The surface that the binder covers is a patchwork of short helical stretches and loops. It combines serines and exposed backbone, which can form hydrogen bonds, with a cluster of nonpolar side chains and several positively charged ones. It belongs to a GAD domain-containing protein from Salix, and the sequence used here may be just one domain of that protein.

The target sequence is: MLCRYKKLQVSDIFAESSFRVFADGLNGGGIIKVRCVPSGAKTFSNSALKKGDIYNEAIKSGAKGLPFLKVLDDGEVEGISALVSSLDSTNKEQLLSRCCAGPGDLITSQNARST

The starting design, a helical minibinder of 94 residues, is: SQLRRVFDAIERDLEEAIRSGEFRGVGDELRRLFRELRRLSMASPGGRAVAREEARRNPALLRRLKEEDPTIAFEMSAQFGFDADAIIAAAEAQ

Folding the sequences together gives this model.
């Protein structure tokens, strides 16, 4: 899988998103990148991602928070609720396909920045 | 609408956190704050700025929110256009 562990640009998928973390970044001229962490949904608890060591590592690196999605066994996603709720079925499928993400995988974001 | 679904999702997370006892003592206040921010932000085209100013009036609640559930704090901050860290820091400098 050539797209695993690589930072992947997904700005086009979120171009008209109601998820303000990404939308504000794009409106400021930035880009949105994500990466797939194989088996990350099984490895990292929601608590670790939302307020634990993984979350704190992101904040320490300068992020304002840690957007994430987990791929469930049925192909649906869970994660940051505002992000999940902002995805329609088309954008969700585009995101999962681009990231080569399947059941048990985690998708995380770097904060948008101008480049 | 996608925007309504996003607000509903954040409210659902807040209610679950309140139900689980995460915000002991301030759950009702946090619920009321979220609903007021949502109402203000949707009332007019400039409502997001009005909601932001209302959030600035609530540094103690935002501190509790960020302490107990920083991800909900992050979602609210981004969605309503305020900076919880800045609001908390300004209040603590008094």
């Amino acid at each position: 899988m050539l797209c695993r562990y690589k930072k992947l640009q997904v700005s086009d998928i979120f171009a008209e998103s109601s998820f303000r973390v990404f939308a504000d970044g794009l409106n400021g001229g930035g880009i949105i990148k994500v990466r797939c962490v194989p088996s990350g949904a099984k490895t990292f608890s929601n608590s670790a991602l939302k307020k634990g060591d993984i979350y704190n590592e992101a904040i320490k690196s300068g992020a304002k928070g840690l957007p994430f999605l987990k791929v469930l066994d049925d192909g649906e996603v869970e994660g940051i609720s505002a992000l999940v709720s902002s995805l329609d079925s088309t954008n969700k499928e585009q995101l999962l396909s681009r990231c080569c993400a399947g059941p048990g995988d985690l998708i995380t974001s770097q904060n948008a920045r101008s480049t | 609408s996608q925007l309504r679904r996003v607000f509903d999702a954040i409210e659902r997370d807040l209610e679950e956190a309140i139900r689980s006892g995460e915000f002991r003592g301030v759950g009702d206040e946090l619920r009321r704050l979220f609903r007021e921010l949502r109402r203000l932000s949707m009332a007019s085209p400039g409502g997001r700025a009005v909601a932001r100013e209302e959030a600035r009036r609530n540094p103690a609640l935002l501190r509790r929110l960020k302490e107990e559930d920083p991800t909900i704090a992050f979602e609210m901050s981004a969605q309503f256009g305020f900076d919880a860290d800045a609001i908390i820091a300004a209040a603590e400098a008094q």

The binder's first helix runs along the target's Ser81, Ala82, Ser85 and Ser86. Its fifth helix lies across the target's Val21, Ile80 and the loop from Lys64 to Pro67, and reaches Lys50, Lys51 and Tyr55. Everything said here about binding, structures and outcomes alike, comes from computational prediction and not from measurement. Each trial makes one substitution in the binder and is compared with the current lead, the best design up to that point.

Trial 1 changes Ile10 to Leu in the first helix, and the substitution is predicted to be harmful. Isoleucine rests against the target's Ala82, whereas leucine finds no lasting contact. The binder's Glu75 also loses its touch on Ala82 and its hydrogen bond to the target's Ser81 backbone. The two side chains are isomers, so the position of the branch probably matters.

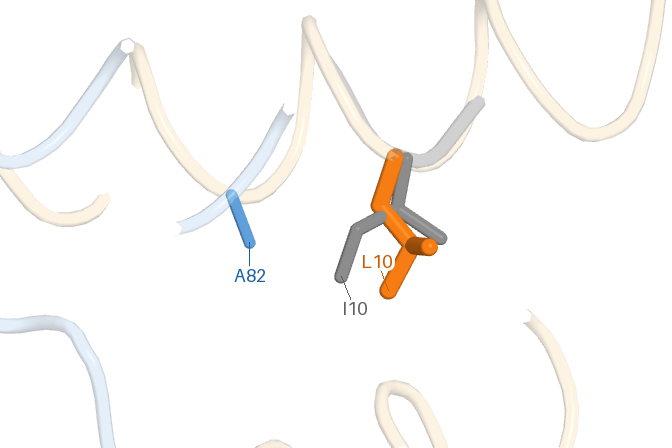
Ile10 to Leu beside Ala82, with the old side chain in gray, the new one in orange and the target's residues in blue. Throughout, dashed lines are the polar contacts of just the one model drawn; the text counts only contacts that most of the models share.

In trial 2, Ala9 to Asp is predicted to be very harmful. The alanine methyl group sits against the target's Ser81, and with aspartate there the binder cannot be placed reliably. A larger, charged group may be hard to accommodate where the helices approach so closely.

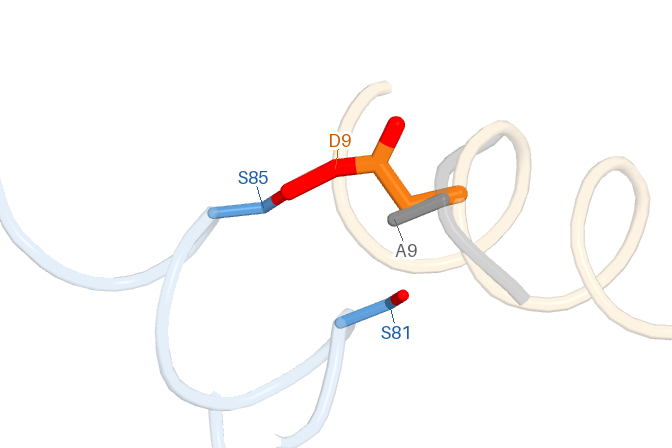
Ala9 to Asp, with the target's Ser81 and Ser85.

Val6 to Ala, in trial 3, is predicted to be harmful. Valine fills the space between the target's Ala82, Ser85 and Ser86, while alanine only grazes the target's Ser18. The binder's Gln2 also loses its hydrogen bonds to Ser18 and Ser86, which suggests that valine helps to seat this end of the helix.

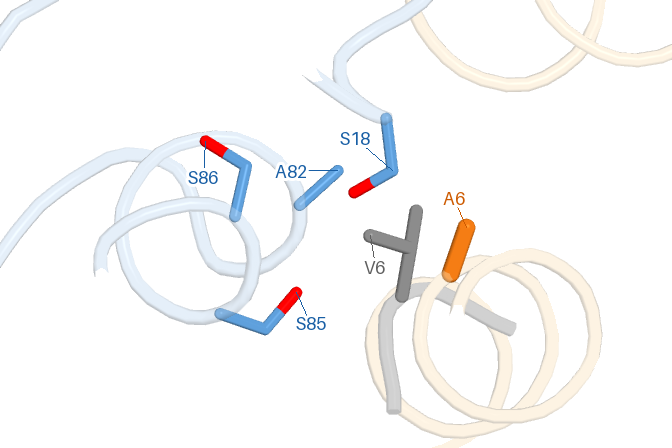
Val6 to Ala, with the target's Ser18, Ala82, Ser85 and Ser86.

Trial 4 makes Phe74 to Gln in the fifth helix, and the predicted effect is severely harmful. The phenyl ring lies on the target's Val21, Lys64, Gly65 and Pro67; the glutamine variant has no dependable placement. A flexible amide is presumably a poor replacement for a broad nonpolar face.

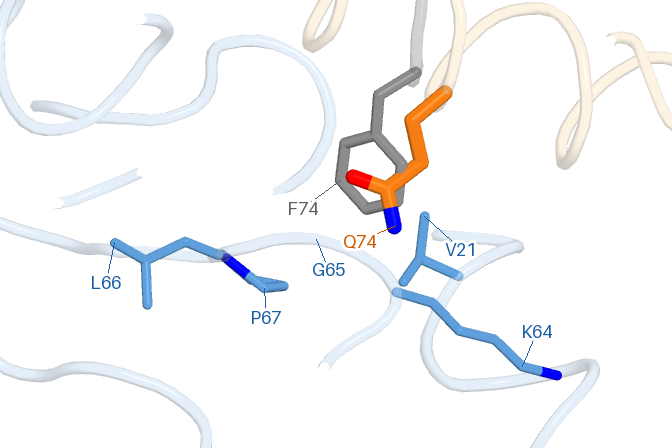
Phe74 to Gln, with the target's Val21 and Lys64 to Pro67.

For Thr71 to Tyr, trial 5 predicts a strongly harmful effect. Threonine nestles against the target's Lys50 and hydrogen bonds to its backbone. With tyrosine, the arrangement of the complex becomes uncertain. Its hydroxyl sits at the far end of a large ring, probably too far out to reproduce that close bond.

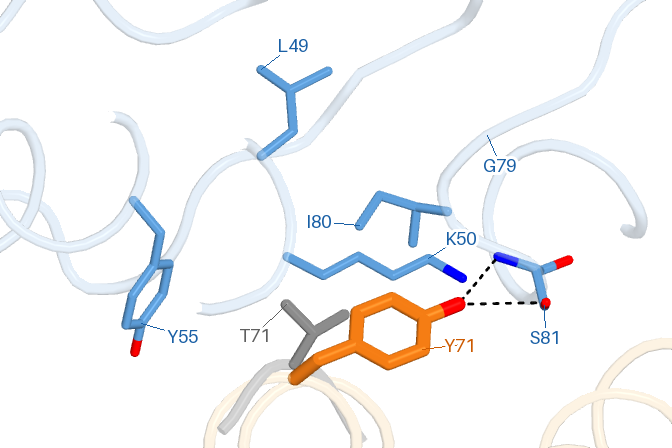
Thr71 to Tyr, with target residues including Lys50, Tyr55 and Ile80.

Trial 6, Ala9 to Leu, is predicted to be very harmful. Alanine's snug contact with the target's Ser81 gives way to a complex that cannot be modelled with confidence. Since uncharged leucine fares as poorly as aspartate, bulk is the likelier common cause.

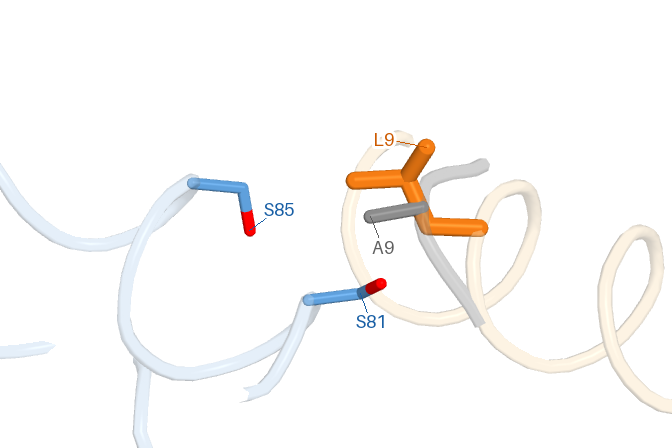
Ala9 to Leu, with the target's Ser81 and Ser85.

In trial 7, Asp13 to Glu is predicted to be harmless, with no clear gain. Both acids hydrogen bond to the target's Ser81, and the longer glutamate also rests against it and forms a salt bridge with the target's Lys50. The added contacts do not show up in the outcome, and the starting design remains the current lead.

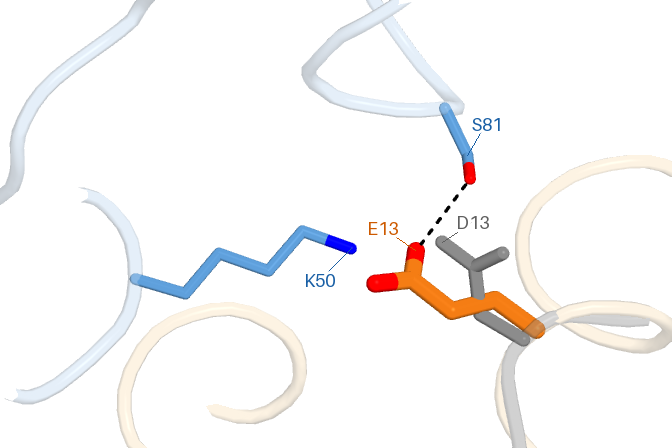
Asp13 to Glu, with the target's Lys50 and Ser81.

Phe74 to Tyr follows in trial 8 and is predicted to be harmful. Phenylalanine covers the target's Val21 and the loop around Gly65, but the tyrosine variant has no well-defined position. The added hydroxyl may lack a partner, and burying an unpaired polar group is costly.

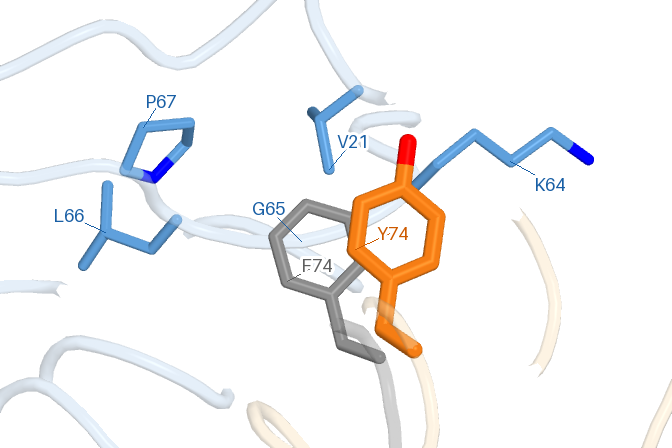
Phe74 to Tyr, with the target's Val21 and Lys64 to Pro67.

Trial 9 changes Phe74 to Trp, which is predicted to be helpful. Tryptophan keeps the contacts with the target's Val21, Lys64, Gly65 and Pro67 and extends to Leu66 and Ile80. Its fused rings appear to cover this largely nonpolar patch more completely. The Trp74 design becomes the current lead.

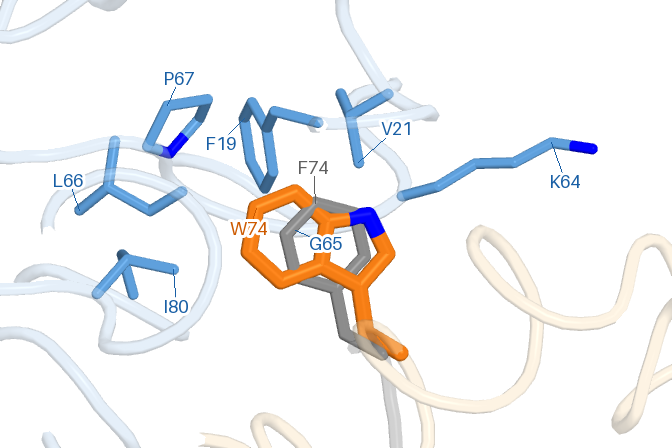
Phe74 to Trp, with target residues including Val21, Leu66, Pro67 and Ile80.

The prediction for trial 10, Ala9 to Val, is harmful. Valine touches the target's Ser85 as well as Ser81, but the binder's Gln2 loses its bond to the target's Ser18 backbone, and Val6 loses contact with Ser18 and Ser86. Even modest extra bulk seems to displace the helix, so a local gain is paid for elsewhere.

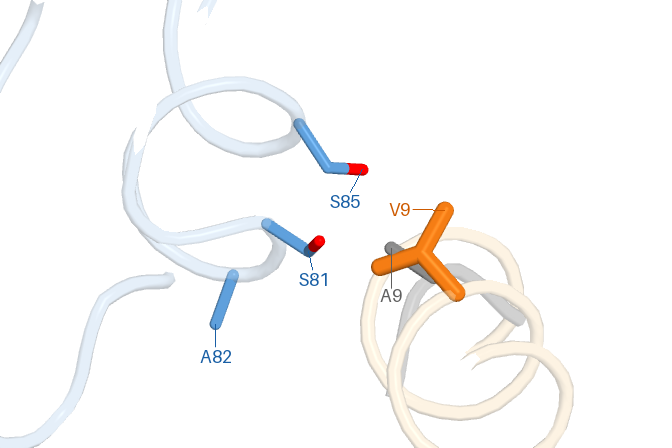
Ala9 to Val, with the target's Ser81, Ala82 and Ser85.

Glu75 to Gln, in trial 11, is predicted to be helpful. Glutamate lies against the target's Ile80 and Ala82 and hydrogen bonds to the backbone of Ser81 and Ala82. Glutamine retains the Ile80 contact and the Ala82 bond, so added contacts cannot explain the gain. A neutral amide of the same length may simply cost less to shield from water. Gln75 joins Trp74 in the current lead.

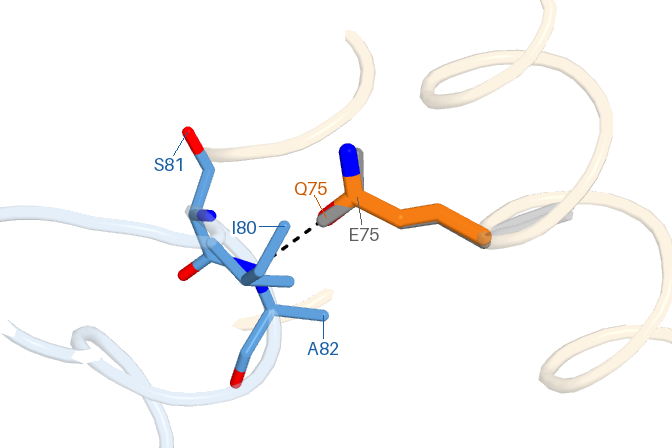
Glu75 to Gln, with the target's Ile80, Ser81 and Ala82.

Trial 12 makes Glu22 to Tyr in a binder loop, a substitution predicted to be neutral. The salt bridge with the target's Lys51 becomes a hydrogen bond to the same residue. A negative charge therefore seems dispensable if the side chain can still reach the lysine. The current lead keeps Glu22.

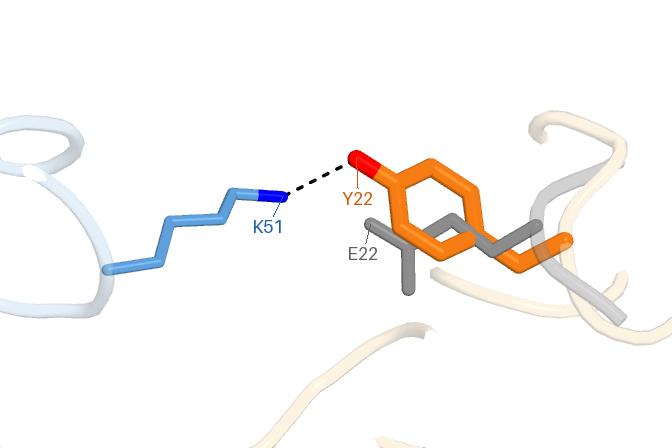
Glu22 to Tyr, with the target's Lys51.

In trial 13, Trp74 to Asp is predicted to be severely harmful. The ring's contacts with the target's Val21, Ile80 and the Lys64 to Pro67 loop all vanish, leaving a hydrogen bond to the target's Tyr55. The binder's Gln75 also loses its bond to the target's Ala82. A small acid apparently cannot make up for so much lost nonpolar surface.

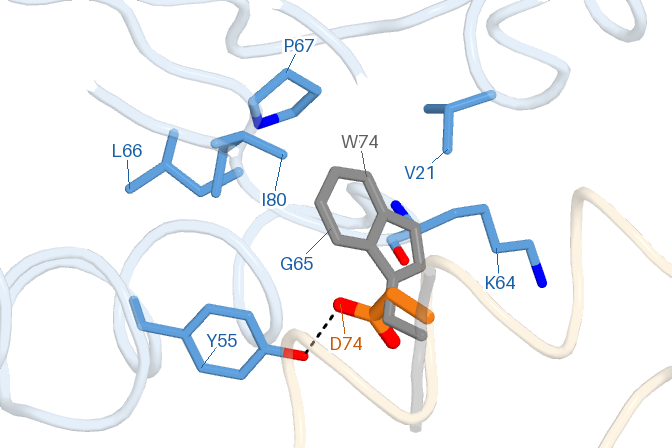
Trp74 to Asp, with target residues including Val21, Tyr55, Pro67 and Ile80.

Trial 14 applies Asp13 to Glu to the design carrying Trp74 and Gln75, and here it is predicted to be helpful. Glutamate again keeps the bond to the target's Ser81 and adds the Lys50 salt bridge, while the binder's Gln79 gains contact with the target's Ala82. The contrast with trial 7 suggests that a substitution's value depends on how the rest of the interface sits. Glu13 is carried into the current lead.

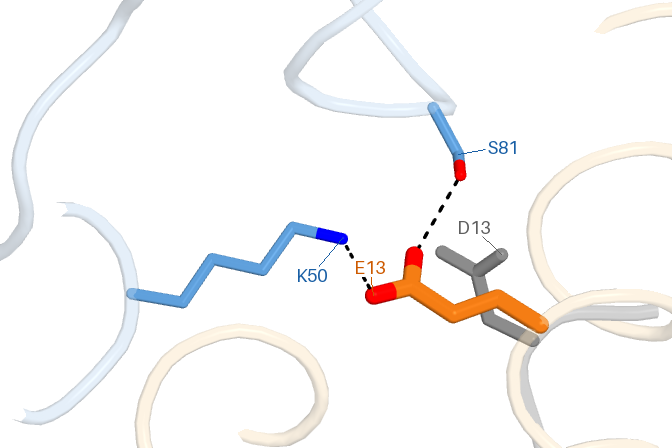
Asp13 to Glu in the Trp74 and Gln75 design, with the target's Lys50 and Ser81.

Arg48 to Gln, in the third helix, is predicted in trial 15 to be harmless but no improvement. Arginine places a positive charge near the target's Arg20. Glutamine only brushes that residue, and the binder's Gln79 gains a backbone hydrogen bond with it. Any repulsion was perhaps weak, as it often is between flexible side chains in water. Arg48 stays.

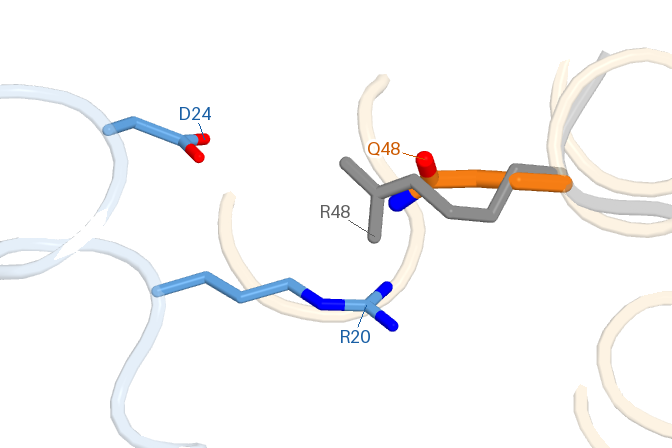
Arg48 to Gln, with the target's Arg20 and Asp24.

Trial 16 changes Glu22 to Asp, with a very harmful predicted result. Glutamate pairs with the target's Lys51, but the aspartate variant cannot be positioned with any certainty. Given that tyrosine was tolerated, reach may matter more than charge, although an effect on the binder's own loop is also possible.

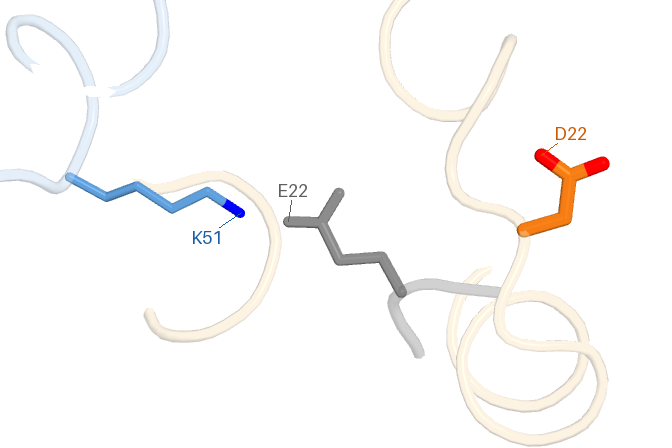
Glu22 to Asp, laid onto the earlier design's pose, with the target's Lys51.

In trial 17, Trp74 to Tyr is predicted to be strongly harmful. Tyrosine still meets the target's Val21, Lys64, Gly65 and Pro67, but not Leu66 or Ile80. Hydrogen bonds from the binder's Arg5 and Glu68 to the target's Ser85 and Lys51, respectively, also disappear, as does the contact of binder Gln79 with target Ala82. The fit of this ring seems to influence the whole interface.

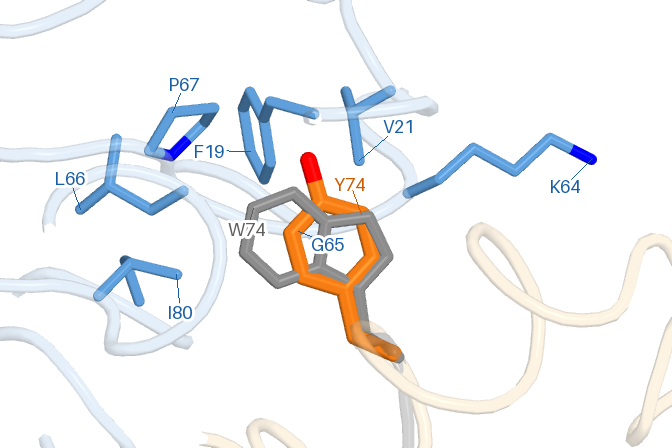
Trp74 to Tyr, with target residues including Val21, Leu66, Pro67 and Ile80.

Pro70 to Tyr, in trial 18, is predicted to be very harmful. Proline, at the start of the fifth helix, fits against the target's Lys51 and Tyr55; tyrosine keeps only Tyr55. The binder's Gln2 gains contact with the target's Ser17, but its Glu68 and Gln79 lose their holds on the target's Lys51 and Ala82. Proline's compact, rigid ring probably suits both the available space and the helix start.

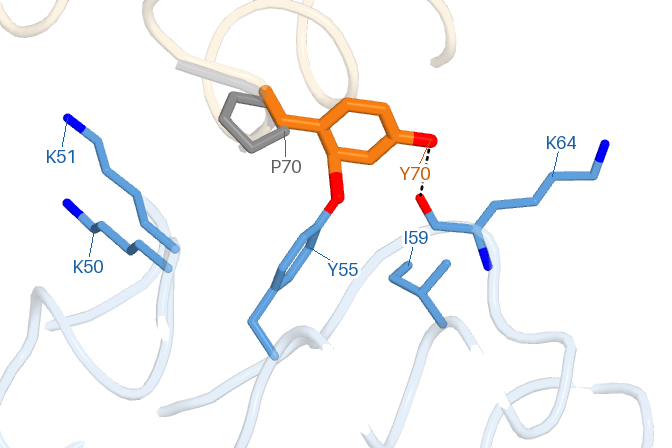
Pro70 to Tyr, with target residues including Lys50, Lys51 and Tyr55.

Trial 19 makes Gln75 to Ser, and the prediction is severely harmful. In the current lead, glutamine lies against the target's Ile80 and Ala82 and bonds to the backbone of Ser81 and Ala82. Serine only skims Ile80, and the binder's Glu68 and Gln79 again lose the same contacts. Although polar, serine appears too short to span the gap.

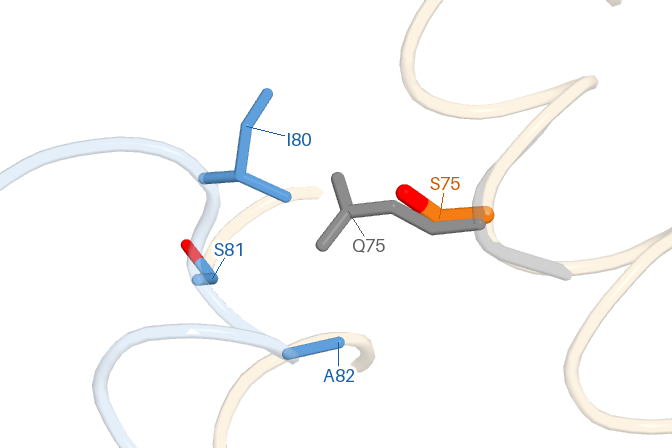
Gln75 to Ser, with the target's Ile80, Ser81 and Ala82.

The best design overall is the one from trial 14, which combines Phe74 to Trp, Glu75 to Gln and Asp13 to Glu. It is predicted to be a large improvement on the starting design, and its interface is modelled with confidence.

Its sequence is: SQLRRVFDAIERELEEAIRSGEFRGVGDELRRLFRELRRLSMASPGGRAVAREEARRNPALLRRLKEEDPTIAWQMSAQFGFDADAIIAAAEAQ

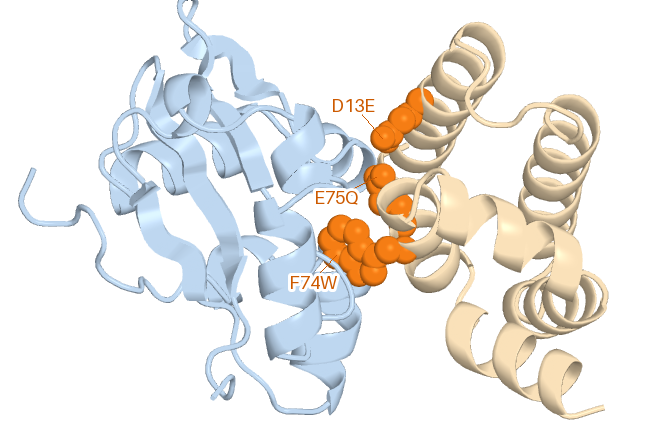
The whole final complex, with the target in pale blue, the binder in pale orange and the side chains that differ from the start as orange spheres.

On the binder's fifth helix, the predictions favor a broad aromatic side chain at position 74, with tryptophan best at covering the target's Val21, Ile80 and the Lys64 to Pro67 loop. Position 75 is best served by a long, neutral amide that reaches the target's backbone at Ser81 and Ala82. Compact Pro70 and Thr71 suit the surface around the target's Lys50, Lys51 and Tyr55.

On the first helix, they favor branched Val6 and Ile10 against the target's Ala82, a small alanine at position 9, and a glutamate at 13 that links the target's Ser81 and Lys50. Binder position 22 appears to need enough length to reach the target's Lys51, while position 48 accepts either arginine or glutamine.

The predictions argue against extra bulk at binder position 9, tyrosine at 70, 71 or 74, nonaromatic polar residues at 74, leucine at 10, and shorter side chains at 6, 22 or 75. They favor side chains that fit their own patch of this target while leaving the neighboring contacts in place.